An arginine near the start of a helix was the landmark of this site on the target, a DUF6933 domain-containing protein from Bacillota. The starting design, an 83-residue minibinder, gathered several side chains around it.

Target sequence: MFIECTKKCSEAMKIKTNDVVPMKREPFYEWHANLFMFDRRKGVILMNNQTRYCIVLYGLKAEHFKKFESIVLSAIRETFLAEGFSENKVDTYMDNCGEVIYTKTHDRSILSQISEFLISITWEIEEFIPNDHLNLIELNRWVGNNLMCGTLGYAHPIDLLNKEMSKIEA

Starting binder sequence: QRTFYGYAVARFAQLVEVASGDAERGREIAERFLAEQGITSDEDVEALTFDEERRVYDTFLLEELGLDSEELIEEFFKKVARR

Here is the predicted structure of the unmutated complex.
């Protein structure tokens, strides 16, 4: 699984991104990640390259950035289960992710979508905090159901996620 | 009924308006750009793969709007979202 980090995000993680370019891109197993600030606390938004579905992590401290990989993988699994996908389909998705690799971003359209979504998310995020969980699952579901994503037509991220998950044999 | 081409034109026209302040020119520039990409109808938009859509959009942001850094993209689209 590729996590394509903005400069801000990789600096917060204190990592050097890998320069690997995949021979074939698999956008459903690739996510763009950007750092944001809200109410003086750090968050990370991950946006799926294929579906534009978002995972919003909030209240991240230095200790969380040290174990960021496990936090992201758990957040994806938890959120997909909350969307009502079968445990078998979610397990298959997570198995197909493979090793997590951190790279630079490559897609201006996804970066632009993250920036637009963050404006709406910062308006809504107060409804979902304070929260004793870093992964704002119900915010993630709200974003996926209510925001329009950046195909040249229109779609909600959940519609595109449903389409991709339906292709998984489990 | 929504038209796929109509939405594409309106989207790019909006971005041109935010960049230039000129609403009247936005549609003309959007239609010219889409035509340069071979896109002039709903059928053309519907035929795009997901990767092709992203590349068309990426090309527009770089070549028409000059957004060649993460910082410029972020700042520009904050303005777009606030409209």
């Amino acid at each position: 699984m590729f996590i394509e980090c903005t400069k801000k995000c990789s600096e917060a993680m204190k990592i050097k991104t890998n320069d690997v370019v995949p021979m074939k891109r698999e956008p459903f197993y690739e996510w763009h990640a950007n750092l944001f600030m809200f109410d003086r606390r750090k968050g990370v938004i991950l946006m799926n390259n294929q579906t534009r579905y978002c995972i919003v992590l909030y209240g991240l401290k230095a200790e969380h950035f040290k174990k960021f990989e496990s936090i992201v993988l758990s957040a994806i699994r938890e959120t997909f289960l909350a969307e009502g996908f079968s445990e078998n389909k979610v397990d298959t998705y997570m198995d197909n992710c493979g090793e997590v690799i951190y790279t630079k971003t490559h897609d201006r359209s996804i970066l632009s979508q993250i920036s637009e979504f963050l404006i709406s998310i910062t308006w809504e995020i107060e409804e979902f905090i304070p929260n004793d969980h870093l992964n704002l699952i119900e915010l993630n579901r709200w974003v996926g159901n209510n925001l329009m994503c950046g195909t040249l037509g229109y779609a909600h991220p959940i519609d595109l996620l449903n389409k991709e998950m339906s292709k998984i044999e489990a | 009924q929504r038209t796929f081409y109509g939405y594409a034109v309106a989207r790019f026209a909006q971005l041109v308006e935010v960049a230039s302040g000129d609403a009247e020119r936005g549609r003309e520039i959007a239609e010219r750009f889409l035509a340069e990409q071979g896109i002039t109808s709903d059928e053309d938009v519907e035929a795009l793969t997901f990767d092709e859509e992203r590349r068309v959009y990426d090309t527009f942001l770089l070549e028409e709007l000059g957004l060649d850094s993460e910082e410029l993209i972020e700042e520009f689209f904050k303005k777009v979202a606030r409209r």

That arginine, target R108, met binder D58, L61, L62 and I73. The binder's fourth and fifth helices lay against the target helix running from R108 to I119, while its first and fourth helices reached the target loop spanning C149 to Y154. All structures and outcomes here came from computational prediction, and none was confirmed by experiment.

## Mutant 1: position 54

The first replacement was R to M at position 54, in the fourth helix, where the arginine lay against target I110 and formed a salt bridge with D107. Predicted binding improved greatly, and this mutant became the current lead. The methionine settled against target R52 and T151, while binder F50 moved from target Q50 to R52 and C149. Nonpolar packing beside the loop was probably worth more than the salt bridge.

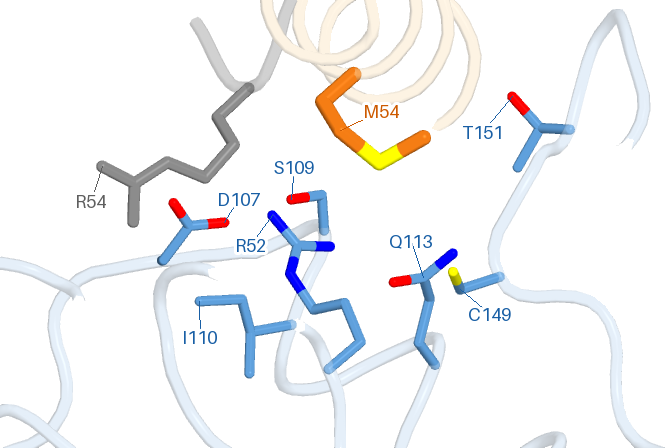
R to M at position 54, with the old side chain gray, the new one orange and target residues, including R52, D107 and T151, blue. Only one of the repeated predictions is pictured each time, with dashes for its possible hydrogen bonds; the description keeps to bonds found in a majority of the models.

## Mutant 2: position 57

Binder Y57 touched target S109, S112 and T151 and hydrogen-bonded to E116. With Y to T at position 57, computed binding went down. Threonine kept S109 and found a hydrogen bond to T151, but was apparently too short to reach S112 and E116.

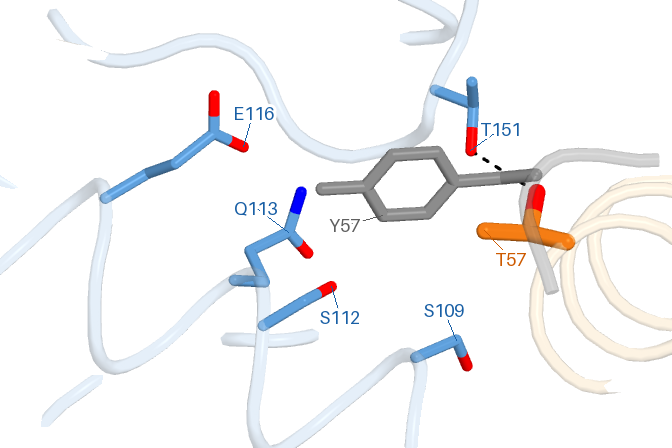
Y to T at position 57, with target S109, S112, E116 and T151.

## Mutant 3: position 62

The replacement L to M at position 62 altered a side chain resting on target R108. Predicted binding was weaker. Methionine touched the same arginine, so the contacts did not explain the loss.

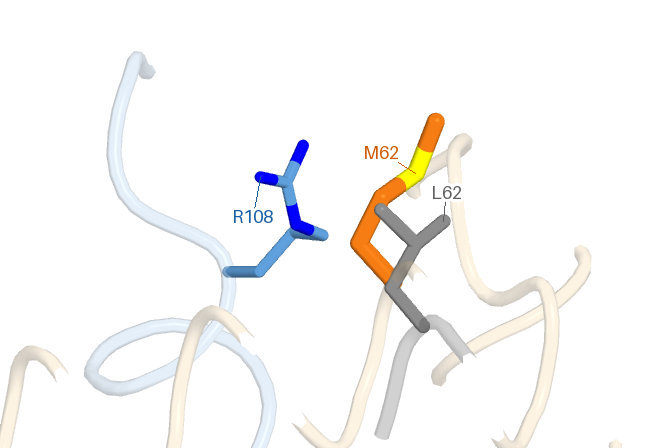
L to M at position 62, beside target R108.

## Mutant 4: positions 11, 53 and 62

This mutant combined R to V at position 11, E to G at position 53 and L to A at position 62. Binder R11 had paired with target E116, E53 had hydrogen-bonded to the target backbone from T151 to G153, and L62 had touched R108. The modelled interface deteriorated sharply. Alanine still reached R108, but neither valine nor glycine held a lasting contact. Losing the backbone bonds was a plausible cause, though the three effects could not be separated.

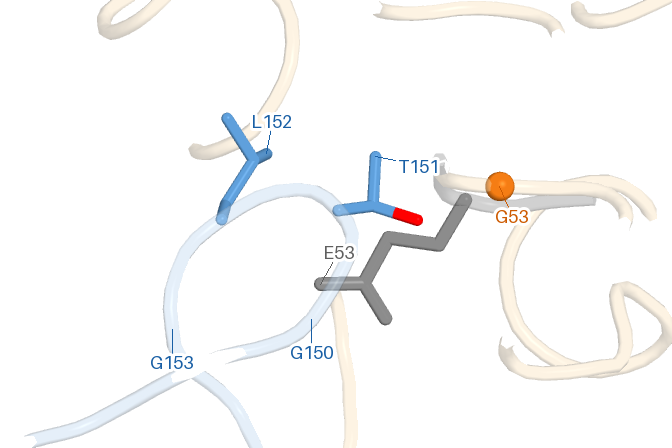
E to G at position 53, beside target G150 to G153.

## Mutant 5: position 12

In the first helix, F to Y at position 12 added a hydroxyl to a ring that leaned on target L152. Computed binding went up, and the tyrosine was carried forward. It kept L152 while also touching and hydrogen-bonding to target T151, which likely accounted for the gain.

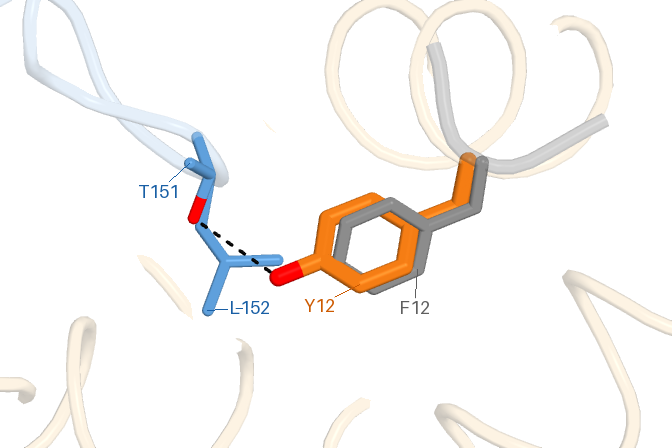
F to Y at position 12, with target T151 and L152.

## Mutant 6: position 4

Next came F to R at position 4, where the phenylalanine lay against target Y154. Predicted binding was much reduced, and the binder could no longer be placed reliably. A charge may have been poorly tolerated in place of the ring, but there were no trustworthy contacts to inspect.

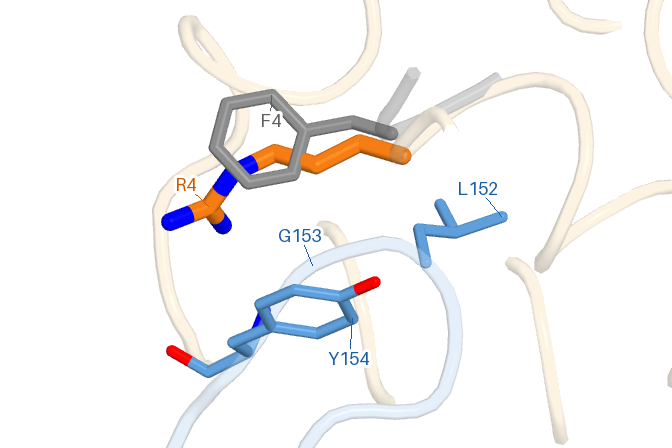
F to R at position 4, overlaid on the earlier pose near target L152, G153 and Y154.

## Mutant 7: positions 2, 62 and 74

Three replacements came together: R to Q at position 2, L to I at position 62 and E to D at position 74. The old residues had contacted target Y154, R108 and K8 respectively, the last through a salt bridge. Computed binding fell steeply. The binder adopted a different pose, with its Q2 backbone bonded to target S112, I62 disengaged and D74 near the like charge of target D39. Shortening the acid may have undone the K8 pairing, although no single replacement could be blamed.

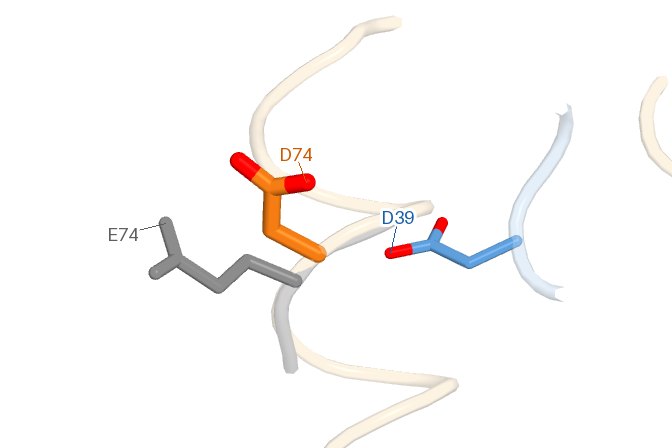
E to D at position 74 near target D39, with the old binder overlaid on the new pose.

## Mutant 8: positions 12, 53 and 81

Here Y to D at position 12 accompanied E to Q at position 53 and A to V at position 81. Binder Y12 and E53 had both held the target loop around T151 and L152, and A81 had touched target I119. The modelled interface deteriorated. Aspartate made no stable contact, glutamine bonded to the backbone of L152 and G153 but no longer T151, and valine stayed on I119. A looser hold on the loop seemed the likeliest explanation.

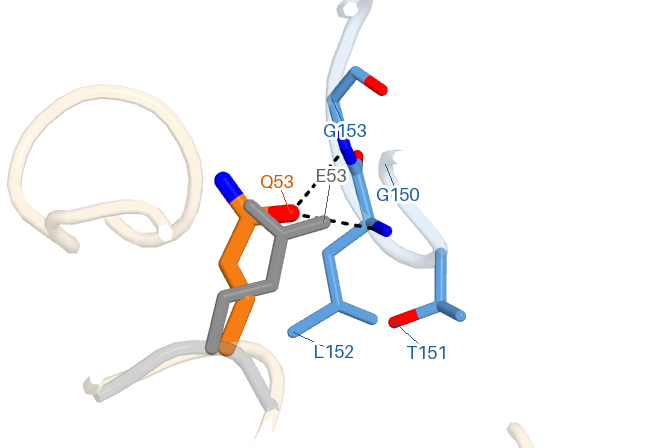
E to Q at position 53, with target G150 to G153.

## Mutant 9: position 74

On its own, E to G at position 74 removed the side chain that paired with target K8. Predicted binding was far weaker, and no dependable pose emerged. The salt bridge may have anchored the fifth helix, and glycine could also have destabilized the helix itself.

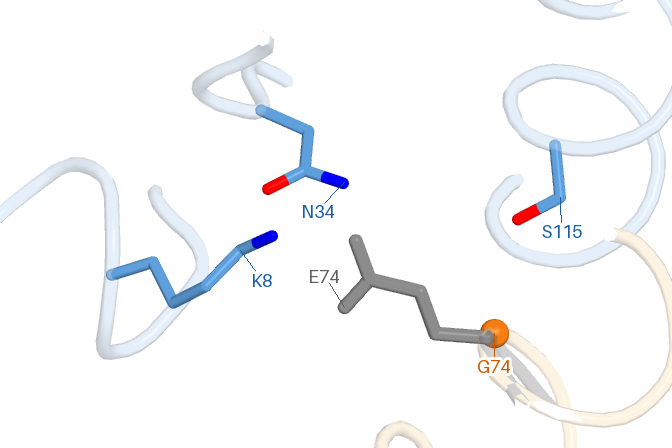
E to G at position 74, overlaid on the earlier pose near target K8, N34 and S115.

## Mutant 10: position 12

The replacement Y to W at position 12 enlarged the ring that touched target L152 and hydrogen-bonded to T151. This was expected to hurt binding badly. The binder docked differently, leaving tryptophan without a steady partner. Since phenylalanine and tyrosine both fitted, the indole was perhaps too bulky.

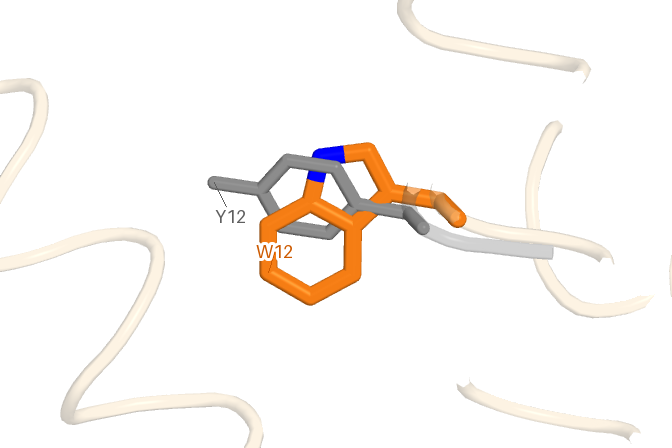
Y to W at position 12, with the old binder overlaid on the new pose and no target residue near enough to draw.

## Mutant 11: positions 2, 57 and 61

This mutant carried R to A at position 2, Y to K at position 57 and L to I at position 61. Binder R2 had touched target Y154, Y57 had reached S109, S112, E116 and T151, and L61 had rested on R108 and S112. Predicted binding was stronger, and all three replacements entered the current lead.

Lysine kept S109, hydrogen-bonded to S112 and formed a salt bridge with E116. Isoleucine stayed on R108, while alanine made no lasting contact, and binder F4 and Y7 also let go of target Y154. Lysine offered the reach that threonine had lacked, plus a complementary charge. That could explain the gain, but it was never tested alone.

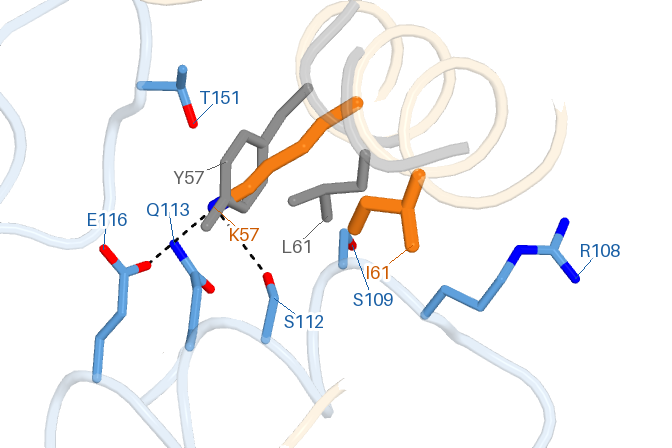
Y to K at position 57 and L to I at position 61, with target R108, S109, S112 and E116.

## Mutant 12: position 74

Binder E74 now hydrogen-bonded to target N34 as well as pairing with K8, and E to K at position 74 reversed its charge. Computed binding dropped a long way, leaving the binder's placement uncertain. Repulsion from K8 was a likely cause, and the glycine and aspartate mutants likewise suggested a need for both negative charge and length.

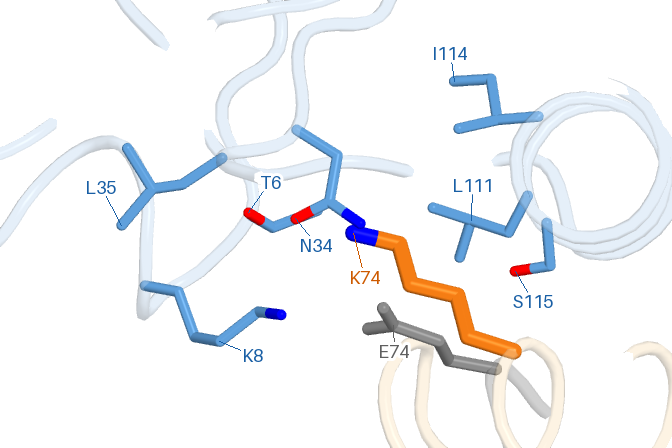
E to K at position 74, overlaid on the earlier pose among target residues including K8 and N34.

## Mutant 13: positions 12, 53 and 58

The replacements were Y to M at position 12, E to V at position 53 and D to N at position 58. Binder Y12 had touched target L152, E53 had bonded to the loop backbone, and D58 had formed a salt bridge with target R108 while sitting near the acidic D107. The modelled interface deteriorated severely.

The pose shifted, methionine lost contact and valine touched only T151. Asparagine hydrogen-bonded to D107 and the R108 backbone, while binder F50 left target R52, C149 and L160. Any relief of repulsion from D107 was apparently outweighed by the combined losses.

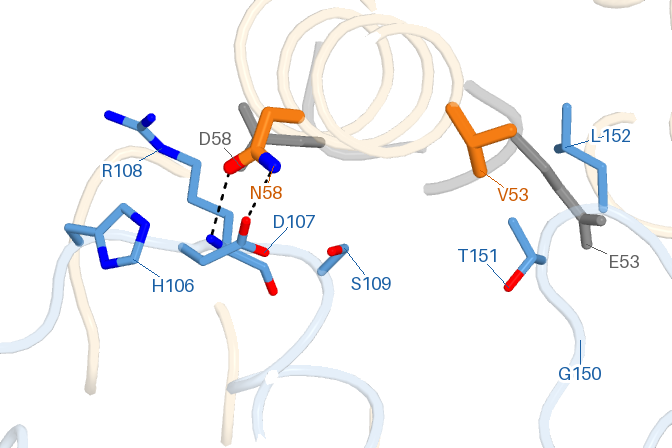
E to V at position 53 and D to N at position 58, with target D107, R108, T151 and L152.

## Mutant 14: position 67

In a binder loop, L to D at position 67 changed a residue that only grazed target R108. Predicted binding was greatly reduced, with no convincing pose. So slight a contact did not explain this; the leucine may instead have supported the binder's own fold.

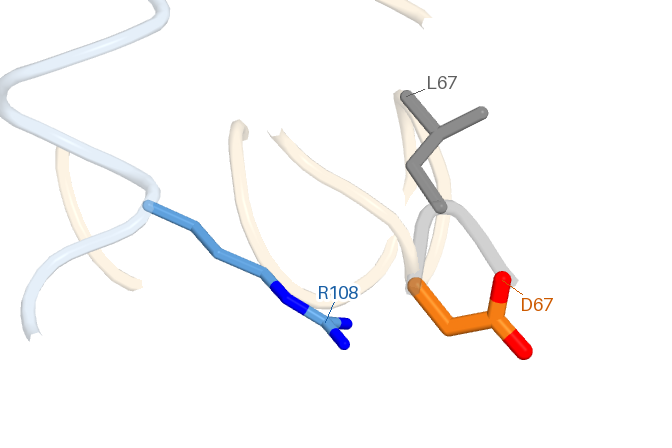
L to D at position 67, near target R108.

## Mutant 15: positions 11, 62 and 82

This mutant joined R to Y at position 11, L to H at position 62 and R to E at position 82. Binder R11 had just brushed target T151, while L62 and R82 lay against target R108 and I119 respectively. Computed binding went down. Tyrosine gained a hydrogen bond to target E116, histidine gained one to R108, and glutamate stayed on I119. Elsewhere, binder D58 lost a backbone bond to R108 and E74 its bond to N34, which may have offset those additions.

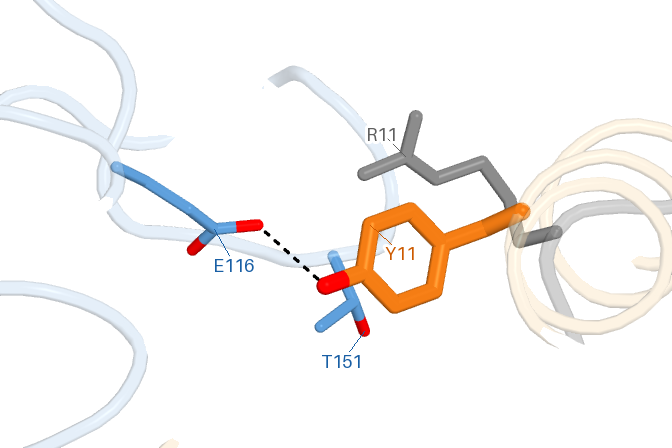
R to Y at position 11, with target E116 and T151.

## What the predictions favored

The best design was mutant 11, with far stronger predicted binding than the start. It carried A2, Y12, M54, K57 and I61.

Final binder sequence: QATFYGYAVARYAQLVEVASGDAERGREIAERFLAEQGITSDEDVEALTFDEEMRVKDTFILEELGLDSEELIEEFFKKVARR

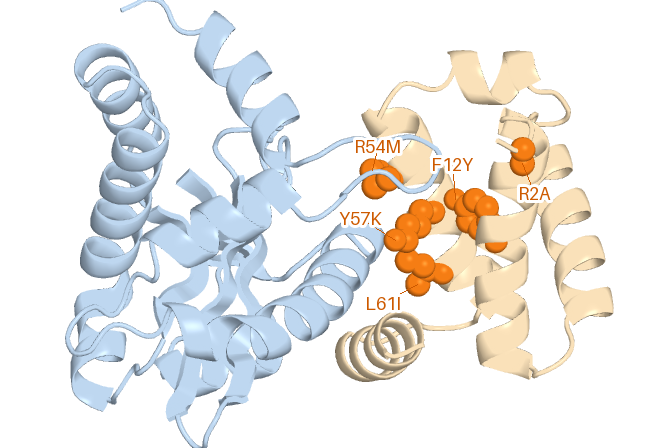
The final complex, with the target pale blue, the binder pale orange and side chains that differ from the start as orange spheres.

Along the target helix, the predictions favored complementary charges amid nonpolar packing. Binder D58 paired with target R108, flanked by I61, L62 and I73, and a long hydrogen-bond donor at position 57, lysine in the best design, reached target S112 and E116. Binder F77 and A81 covered the stretch toward target I119, though neither was tested alone. Nearby, target K8 called for a glutamate at binder position 74.

Around the target loop, the preferred binder residues were methionine over arginine at 54, tyrosine at 12 against target L152, and probably glutamate at 53 to bond with the backbone, with F50 packed alongside. The models argued against removing or reversing the charge at 74, a short side chain at 57, tryptophan at 12, methionine at 62, and charged replacements for the hydrophobic F4 and L67, even though those two ended with little or no target contact.